# Mutating an antibody Fv against an archaeal HMA domain-containing protein

Target, an HMA domain-containing protein from Archaea: MGMFSKKTTLEFGVSGMTCGNCEAKVTRALLEIRGVKKVVASSSESRIPVMAKGVSENKITEVIRSSGFVVNP

Starting Fv, numbered sequentially along each chain: VH: QVQLVQSGAEVKKPGASVKVSCKASGYTFKYYEINWMRQAPGQGLEWMGWISPFFDEATYADKFQGRVTFTLDTSISTAYMELSRLRSDDTAVYYCARSLIVRGRSLNAGDIWGQGTLVTVSS VL: DVVMTQSPLSLPVTLGQPASISCRSSQSLLSSDGYTLLHWYLQKPGQSPQLLIYLASNRLSGVPDRFSGSGSGTDFTLKISRVEAEDVGVYYCMQDNASPATFGQGTKLEIK

Structures and binding changes alike come from a computer model's view of each variant's interface, not from measurement.

## Design 1: light-chain p.Tyr35Phe

Light-chain Tyr35, in CDR-L1, hydrogen-bonds to target Glu57. What happens when phenylalanine removes its hydroxyl?

Prediction: The design is predicted to bind worse, so the starting Fv remains the baseline. The new pose is too uncertain to interpret, though losing the hydrogen bond is a plausible cause.

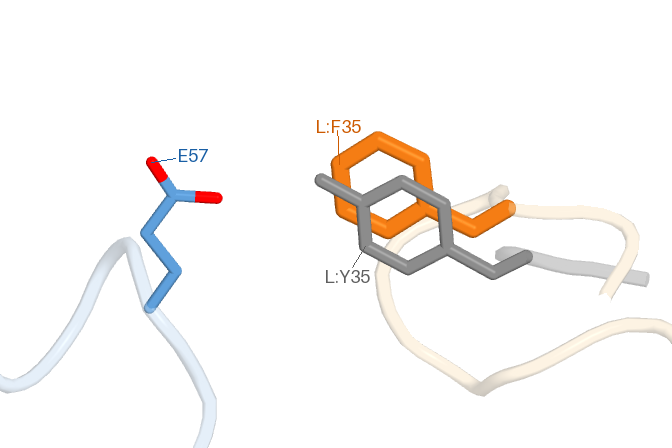
Light-chain p.Tyr35Phe beside target Glu57, with the old side chain gray, the new one orange and the target blue. Throughout, dashed lines are the polar contacts of just the one model drawn; only those that persist from model to model count as bonds in the text.

## Design 2: heavy-chain p.Ile101Arg

In CDR-H3, heavy-chain Ile101 only grazes target Glu11. How does arginine fare there?

Prediction: It comes out ahead and becomes the baseline. Arg101 forms a salt bridge with target Glu11, and heavy-chain Arg105 gains another with target Glu57. A long, positive side chain probably suits this acidic neighbor better than a hydrocarbon does.

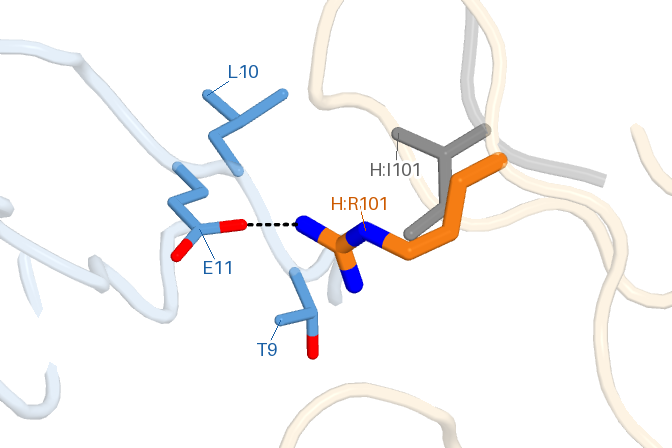
Heavy-chain p.Ile101Arg with target Thr9, Leu10 and Glu11.

## Design 3: heavy-chain p.Phe55Met

Heavy-chain Phe55, in CDR-H2, rests on target strand residues Lys38, Val39, Val40, Pro49, Val50 and Met51. What does flexible methionine do here?

Prediction: This design falls behind and is set aside. Met55 keeps all those neighbors except Val39 and adds a backbone hydrogen bond to target Lys38. A rigid, flat ring likely fills this largely hydrophobic patch better.

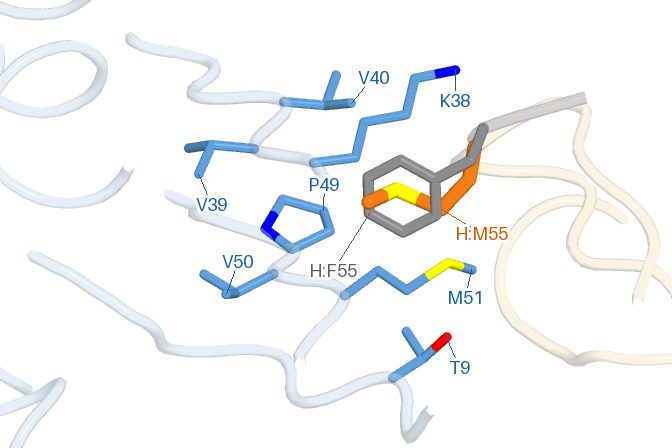
Heavy-chain p.Phe55Met with target Lys38, Val39, Val40, Pro49, Val50 and Met51.

## Design 4: heavy-chain p.Glu57Asp

Heavy-chain Glu57, in CDR-H2, forms salt bridges with target Lys7 and Lys38 and lies against target Met51. What if the acid is one carbon shorter?

Prediction: Aspartate is predicted to bind better and joins the baseline. Both bridges and the Met51 contact remain, while heavy-chain Phe55 now reaches target Thr9. The shorter side chain may hold the same charge pairs with less flexibility to give up.

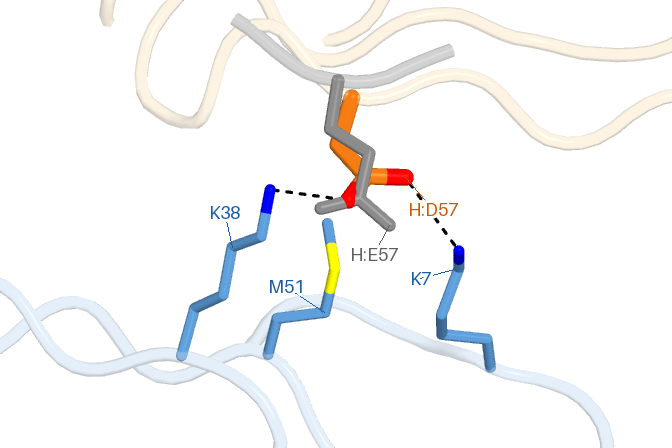
Heavy-chain p.Glu57Asp with target Lys7, Lys38 and Met51.

## Design 5: heavy-chain p.Asn108Gly

In the baseline, heavy-chain Asn108 of CDR-H3 makes only slight contact with target Lys6. What follows from removing its side chain?

Prediction: Glycine comes out behind, so Asn108 stays. Gly108 has no stable target partner, and although other binder residues gain contacts with Lys6, heavy-chain Lys30 loses its salt bridge to target Glu45. A looser loop may shift how the antibody sits.

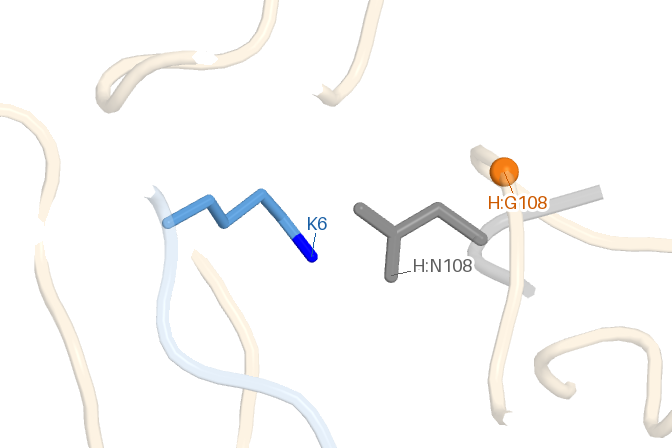
Heavy-chain p.Asn108Gly beside target Lys6.

## Design 6: light-chain p.Ser99Gly

Light-chain Ser99, in CDR-L3, sits against target Lys6. How does glycine compare?

Prediction: The two are about level, and the baseline keeps serine. Gly99 hardly reaches Lys6, but heavy-chain Asn108 gains a hydrogen bond to that lysine, which may offset the lost packing.

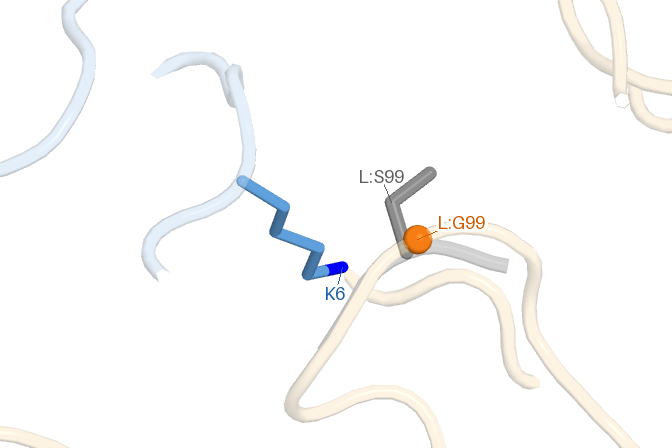
Light-chain p.Ser99Gly beside target Lys6.

## Design 7: heavy-chain p.Ser52Tyr

Heavy-chain Ser52, in CDR-H2, brushes target Thr9 and Met51. What does a large aromatic residue change?

Prediction: Binding is predicted to be worse, and the mutation is dropped. Tyr52 presses against Thr9, but heavy-chain Phe55 and Ser106 stop packing there, and heavy-chain Arg105 loses its bridge to target Glu57. The added bulk seems to displace its neighbors.

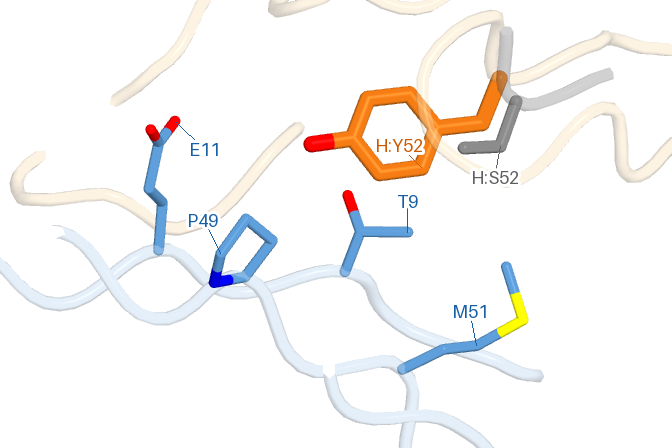
Heavy-chain p.Ser52Tyr with target Thr9, Glu11, Pro49 and Met51.

## Design 8: light-chain p.Ala98Met

Light-chain Ala98, in CDR-L3, lies just within reach of target Phe4 and Lys6. Does a longer hydrophobic side chain matter?

Prediction: Computed binding is essentially unchanged, so alanine stays. Met98 does settle against Phe4, but a contact so near the target's N-terminus may add little.

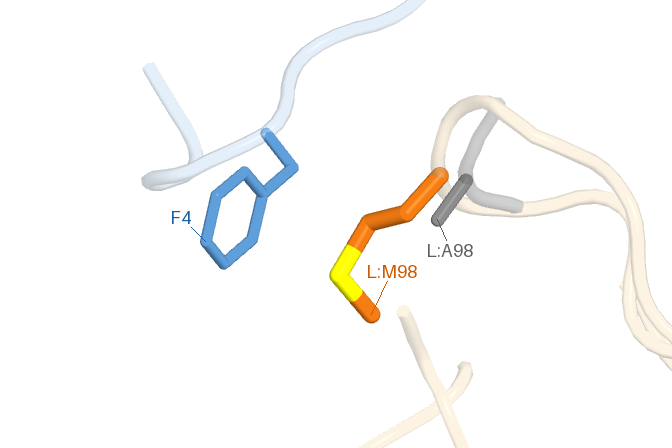
Light-chain p.Ala98Met beside target Phe4.

## Design 9: heavy-chain p.Asp57Gly

Heavy-chain Asp57 pairs with target Lys7 and Lys38 and touches target Met51. What happens with glycine at this CDR-H2 position?

Prediction: The variant comes out behind, and Asp57 is retained. Gly57 makes no lasting contact with the target. Losing both salt bridges is the likely cost, suggesting that these lysines favor an acidic partner.

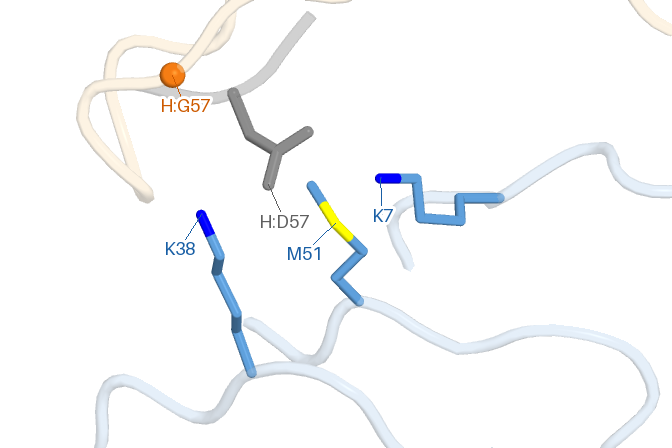
Heavy-chain p.Asp57Gly with target Lys7, Lys38 and Met51.

## Design 10: light-chain p.Asp33Arg

Light-chain Asp33, in CDR-L1, contacts target Ser56 and Glu57 and hydrogen-bonds to the latter's backbone, placing two negative charges close together. What does reversing its charge do?

Prediction: Arginine is predicted to bind far worse and is not kept. No reliable pose emerges, so new contacts cannot explain the result. Aspartate's small size and hydrogen bond may outweigh any repulsion.

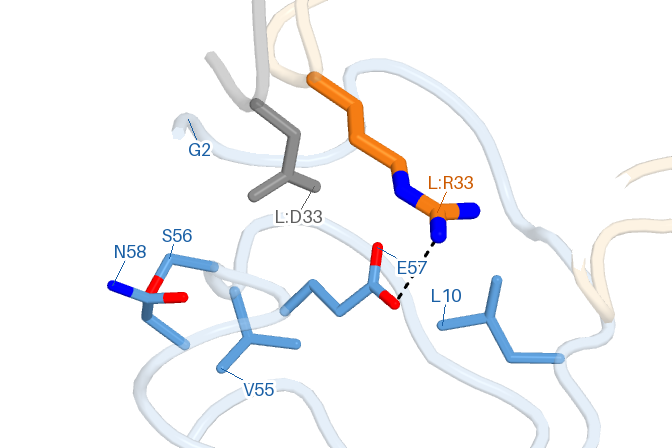
Light-chain p.Asp33Arg with target Val55, Ser56, Glu57 and Asn58.

## Design 11: heavy-chain p.Ser52Arg

Back in CDR-H2, heavy-chain Ser52 lightly touches target Thr9 and Met51. How does a long, positive side chain fare?

Prediction: It lands far behind, leaving the baseline as it is. The variant cannot be placed with confidence. Crowding is a reasonable guess, as with tyrosine, perhaps compounded by repulsion from target Lys7 and Lys38.

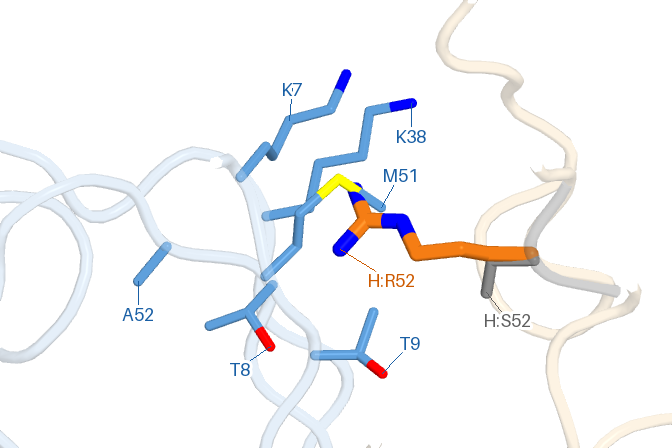
Heavy-chain p.Ser52Arg laid onto the baseline's pose, with target Lys7, Thr9, Lys38 and Met51.

## Design 12: heavy-chain p.Phe54Ile

Heavy-chain Phe54, in CDR-H2, leans on target Val40 and Pro49. What if branched isoleucine replaces the ring?

Prediction: The design comes out ahead and is the new baseline. Ile54 rests on Pro49, and heavy-chain Tyr31 gains packing against target Glu45. The local contacts alone do not explain the gain, but a compact side chain may let nearby loops settle better.

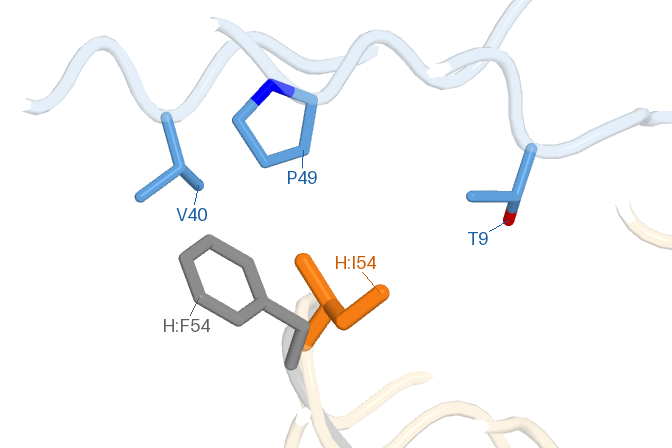
Heavy-chain p.Phe54Ile with target Thr9, Val40 and Pro49.

## Design 13: heavy-chain p.Gly104Pro

Heavy-chain Gly104, in CDR-H3, shares a backbone-to-backbone hydrogen bond with target Glu11. What happens when the most flexible residue becomes the most constrained?

Prediction: Proline is predicted to bind better and is carried forward. It keeps that bond and nestles against target Leu10, Phe12 and Glu57, while light-chain Tyr35 regains its hydrogen bond to target Glu57. Heavy-chain Arg101 and Arg105 lose their salt bridges, but added packing and a stiffer loop probably more than compensate.

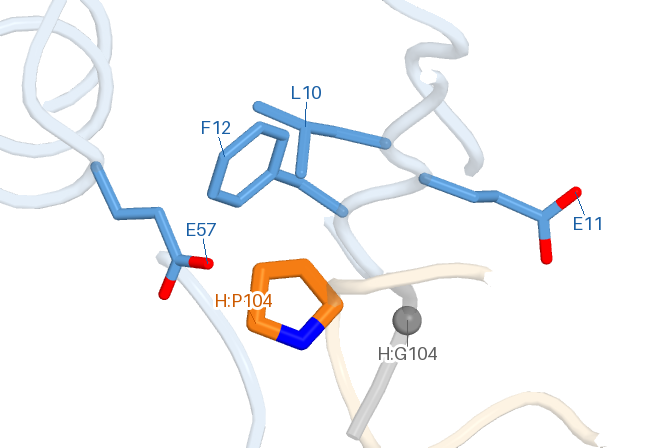
Heavy-chain p.Gly104Pro with target Leu10, Glu11, Phe12 and Glu57.

## Design 14: light-chain p.Tyr35Phe

Light-chain Tyr35 now both lies against target Glu57 and hydrogen-bonds to it. How does phenylalanine compare in this setting?

Prediction: It comes out behind, and tyrosine stays. Phe35 has no consistent target contact, and light-chain Asp33 loses its bond to the backbone of target Glu57. The hydroxyl appears to help anchor CDR-L1.

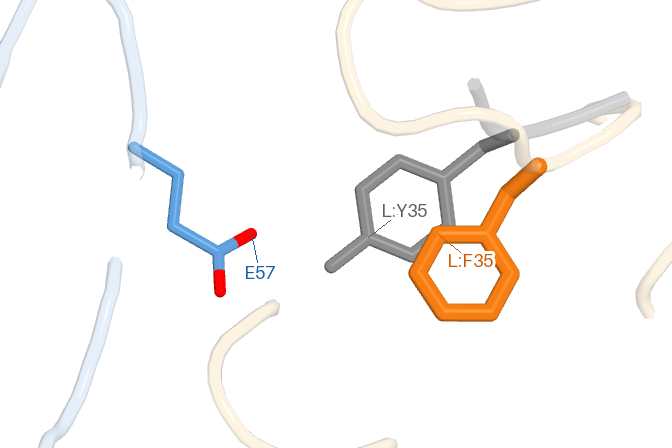
Light-chain p.Tyr35Phe beside target Glu57.

## Design 15: light-chain p.Asp33Lys

Light-chain Asp33 touches the like-charged target Glu57 and hydrogen-bonds to its backbone. What does lysine do at this position?

Prediction: Modelled binding is worse, so aspartate remains. Lys33 touches Glu57 and hydrogen-bonds to target Asn58, but loses the backbone bond and forms no salt bridge. Neither lysine's nor arginine's charged side chain can accept a hydrogen bond, which may explain both results.

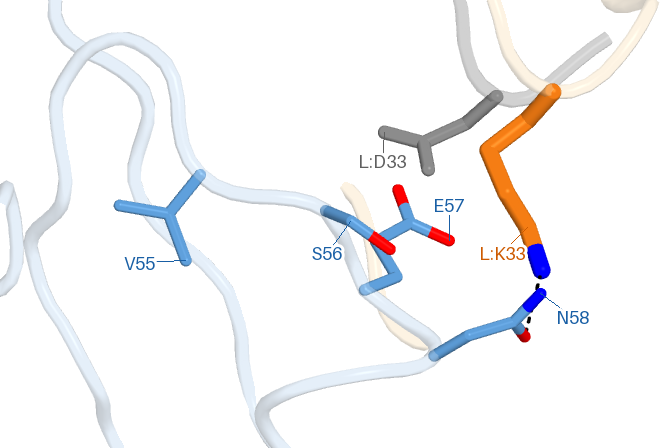
Light-chain p.Asp33Lys with target Val55, Ser56, Glu57 and Asn58.

## Design 16: heavy-chain p.Tyr31Trp

Heavy-chain Tyr31, in CDR-H1, lies against target Glu45 and Arg47 and hydrogen-bonds to the glutamate. How does a larger ring system fare?

Prediction: The result is roughly a tie, and the baseline keeps tyrosine. Trp31 gives up the hydrogen bond but extends its packing to target Pro49, while heavy-chain Arg101 regains its bridge to target Glu11. These changes may cancel out.

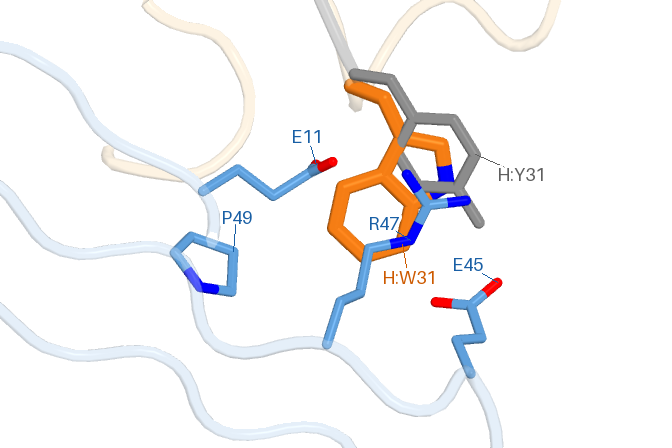
Heavy-chain p.Tyr31Trp with target Glu11, Glu45, Arg47 and Pro49.

## Design 17: heavy-chain p.Phe55Tyr

Heavy-chain Phe55 covers target Thr9, Lys38, Val40, Pro49, Val50 and Met51. What does adding a hydroxyl change?

Prediction: Tyrosine is predicted to bind far worse and is left out. It keeps those neighbors and adds hydrogen bonds, from its own backbone to Lys38 and to the backbone of Val50, so the contacts do not explain the drop. Burying a hydroxyl here may cost more in lost hydration or strain than the bonds return.

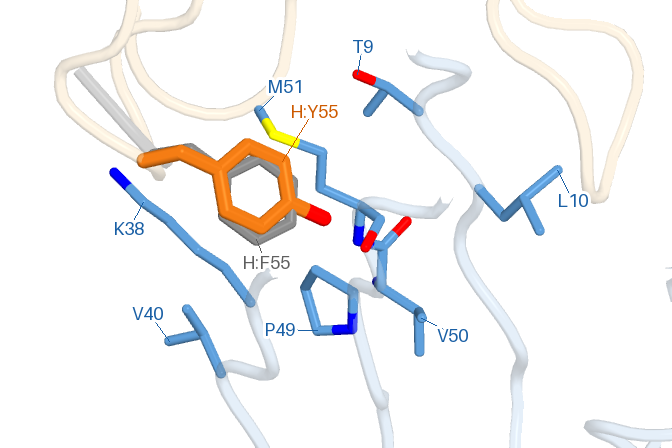
Heavy-chain p.Phe55Tyr with target Thr9, Lys38, Val40, Pro49, Val50 and Met51.

## The final design: heavy-chain p.Phe54Ile, p.Glu57Asp, p.Ile101Arg and p.Gly104Pro

Design 13, carrying these four mutations, is the best of the series. It is predicted to bind far better than the starting Fv, and its interface is modelled with confidence.

Final sequence: VH: QVQLVQSGAEVKKPGASVKVSCKASGYTFKYYEINWMRQAPGQGLEWMGWISPIFDDATYADKFQGRVTFTLDTSISTAYMELSRLRSDDTAVYYCARSLRVRPRSLNAGDIWGQGTLVTVSS VL: DVVMTQSPLSLPVTLGQPASISCRSSQSLLSSDGYTLLHWYLQKPGQSPQLLIYLASNRLSGVPDRFSGSGSGTDFTLKISRVEAEDVGVYYCMQDNASPATFGQGTKLEIK

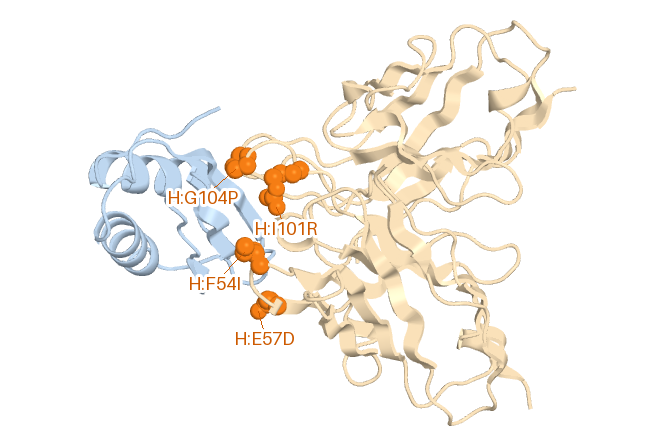
The final complex, with the target pale blue, the binder pale orange and the side chains that differ from the start as orange spheres.

## What this target wants from a binder

On the target's strand surface around Val40, Pro49 and Met51, the predictions favor hydrophobic residues of particular shapes: phenylalanine at heavy-chain 55 and compact isoleucine at heavy-chain 54. Beside them, heavy-chain 57 does best with a short acid facing target Lys7 and Lys38.

Along target Thr9 to Phe12, the favored CDR-H3 makes backbone hydrogen bonds through heavy-chain Pro104 and Ser106, with proline adding packing. Arginine is preferred to isoleucine at heavy-chain 101, near target Glu11, although its salt bridge comes and goes.

Polar contacts complete the modelled interface. Light-chain Asp33 and Tyr35 hydrogen-bond to target Glu57, heavy-chain Asn108 and light-chain Asp96 hold target Lys6, and heavy-chain Lys30 and Tyr31 engage target Glu45. The substitutions tried at heavy-chain 31 and light-chain 98 and 99 make little difference.

The predictions disfavor bulk at heavy-chain 52, methionine or especially tyrosine at heavy-chain 55, glycine at heavy-chain 57 or 108, long positive side chains at light-chain 33, and loss of the hydroxyl at light-chain 35.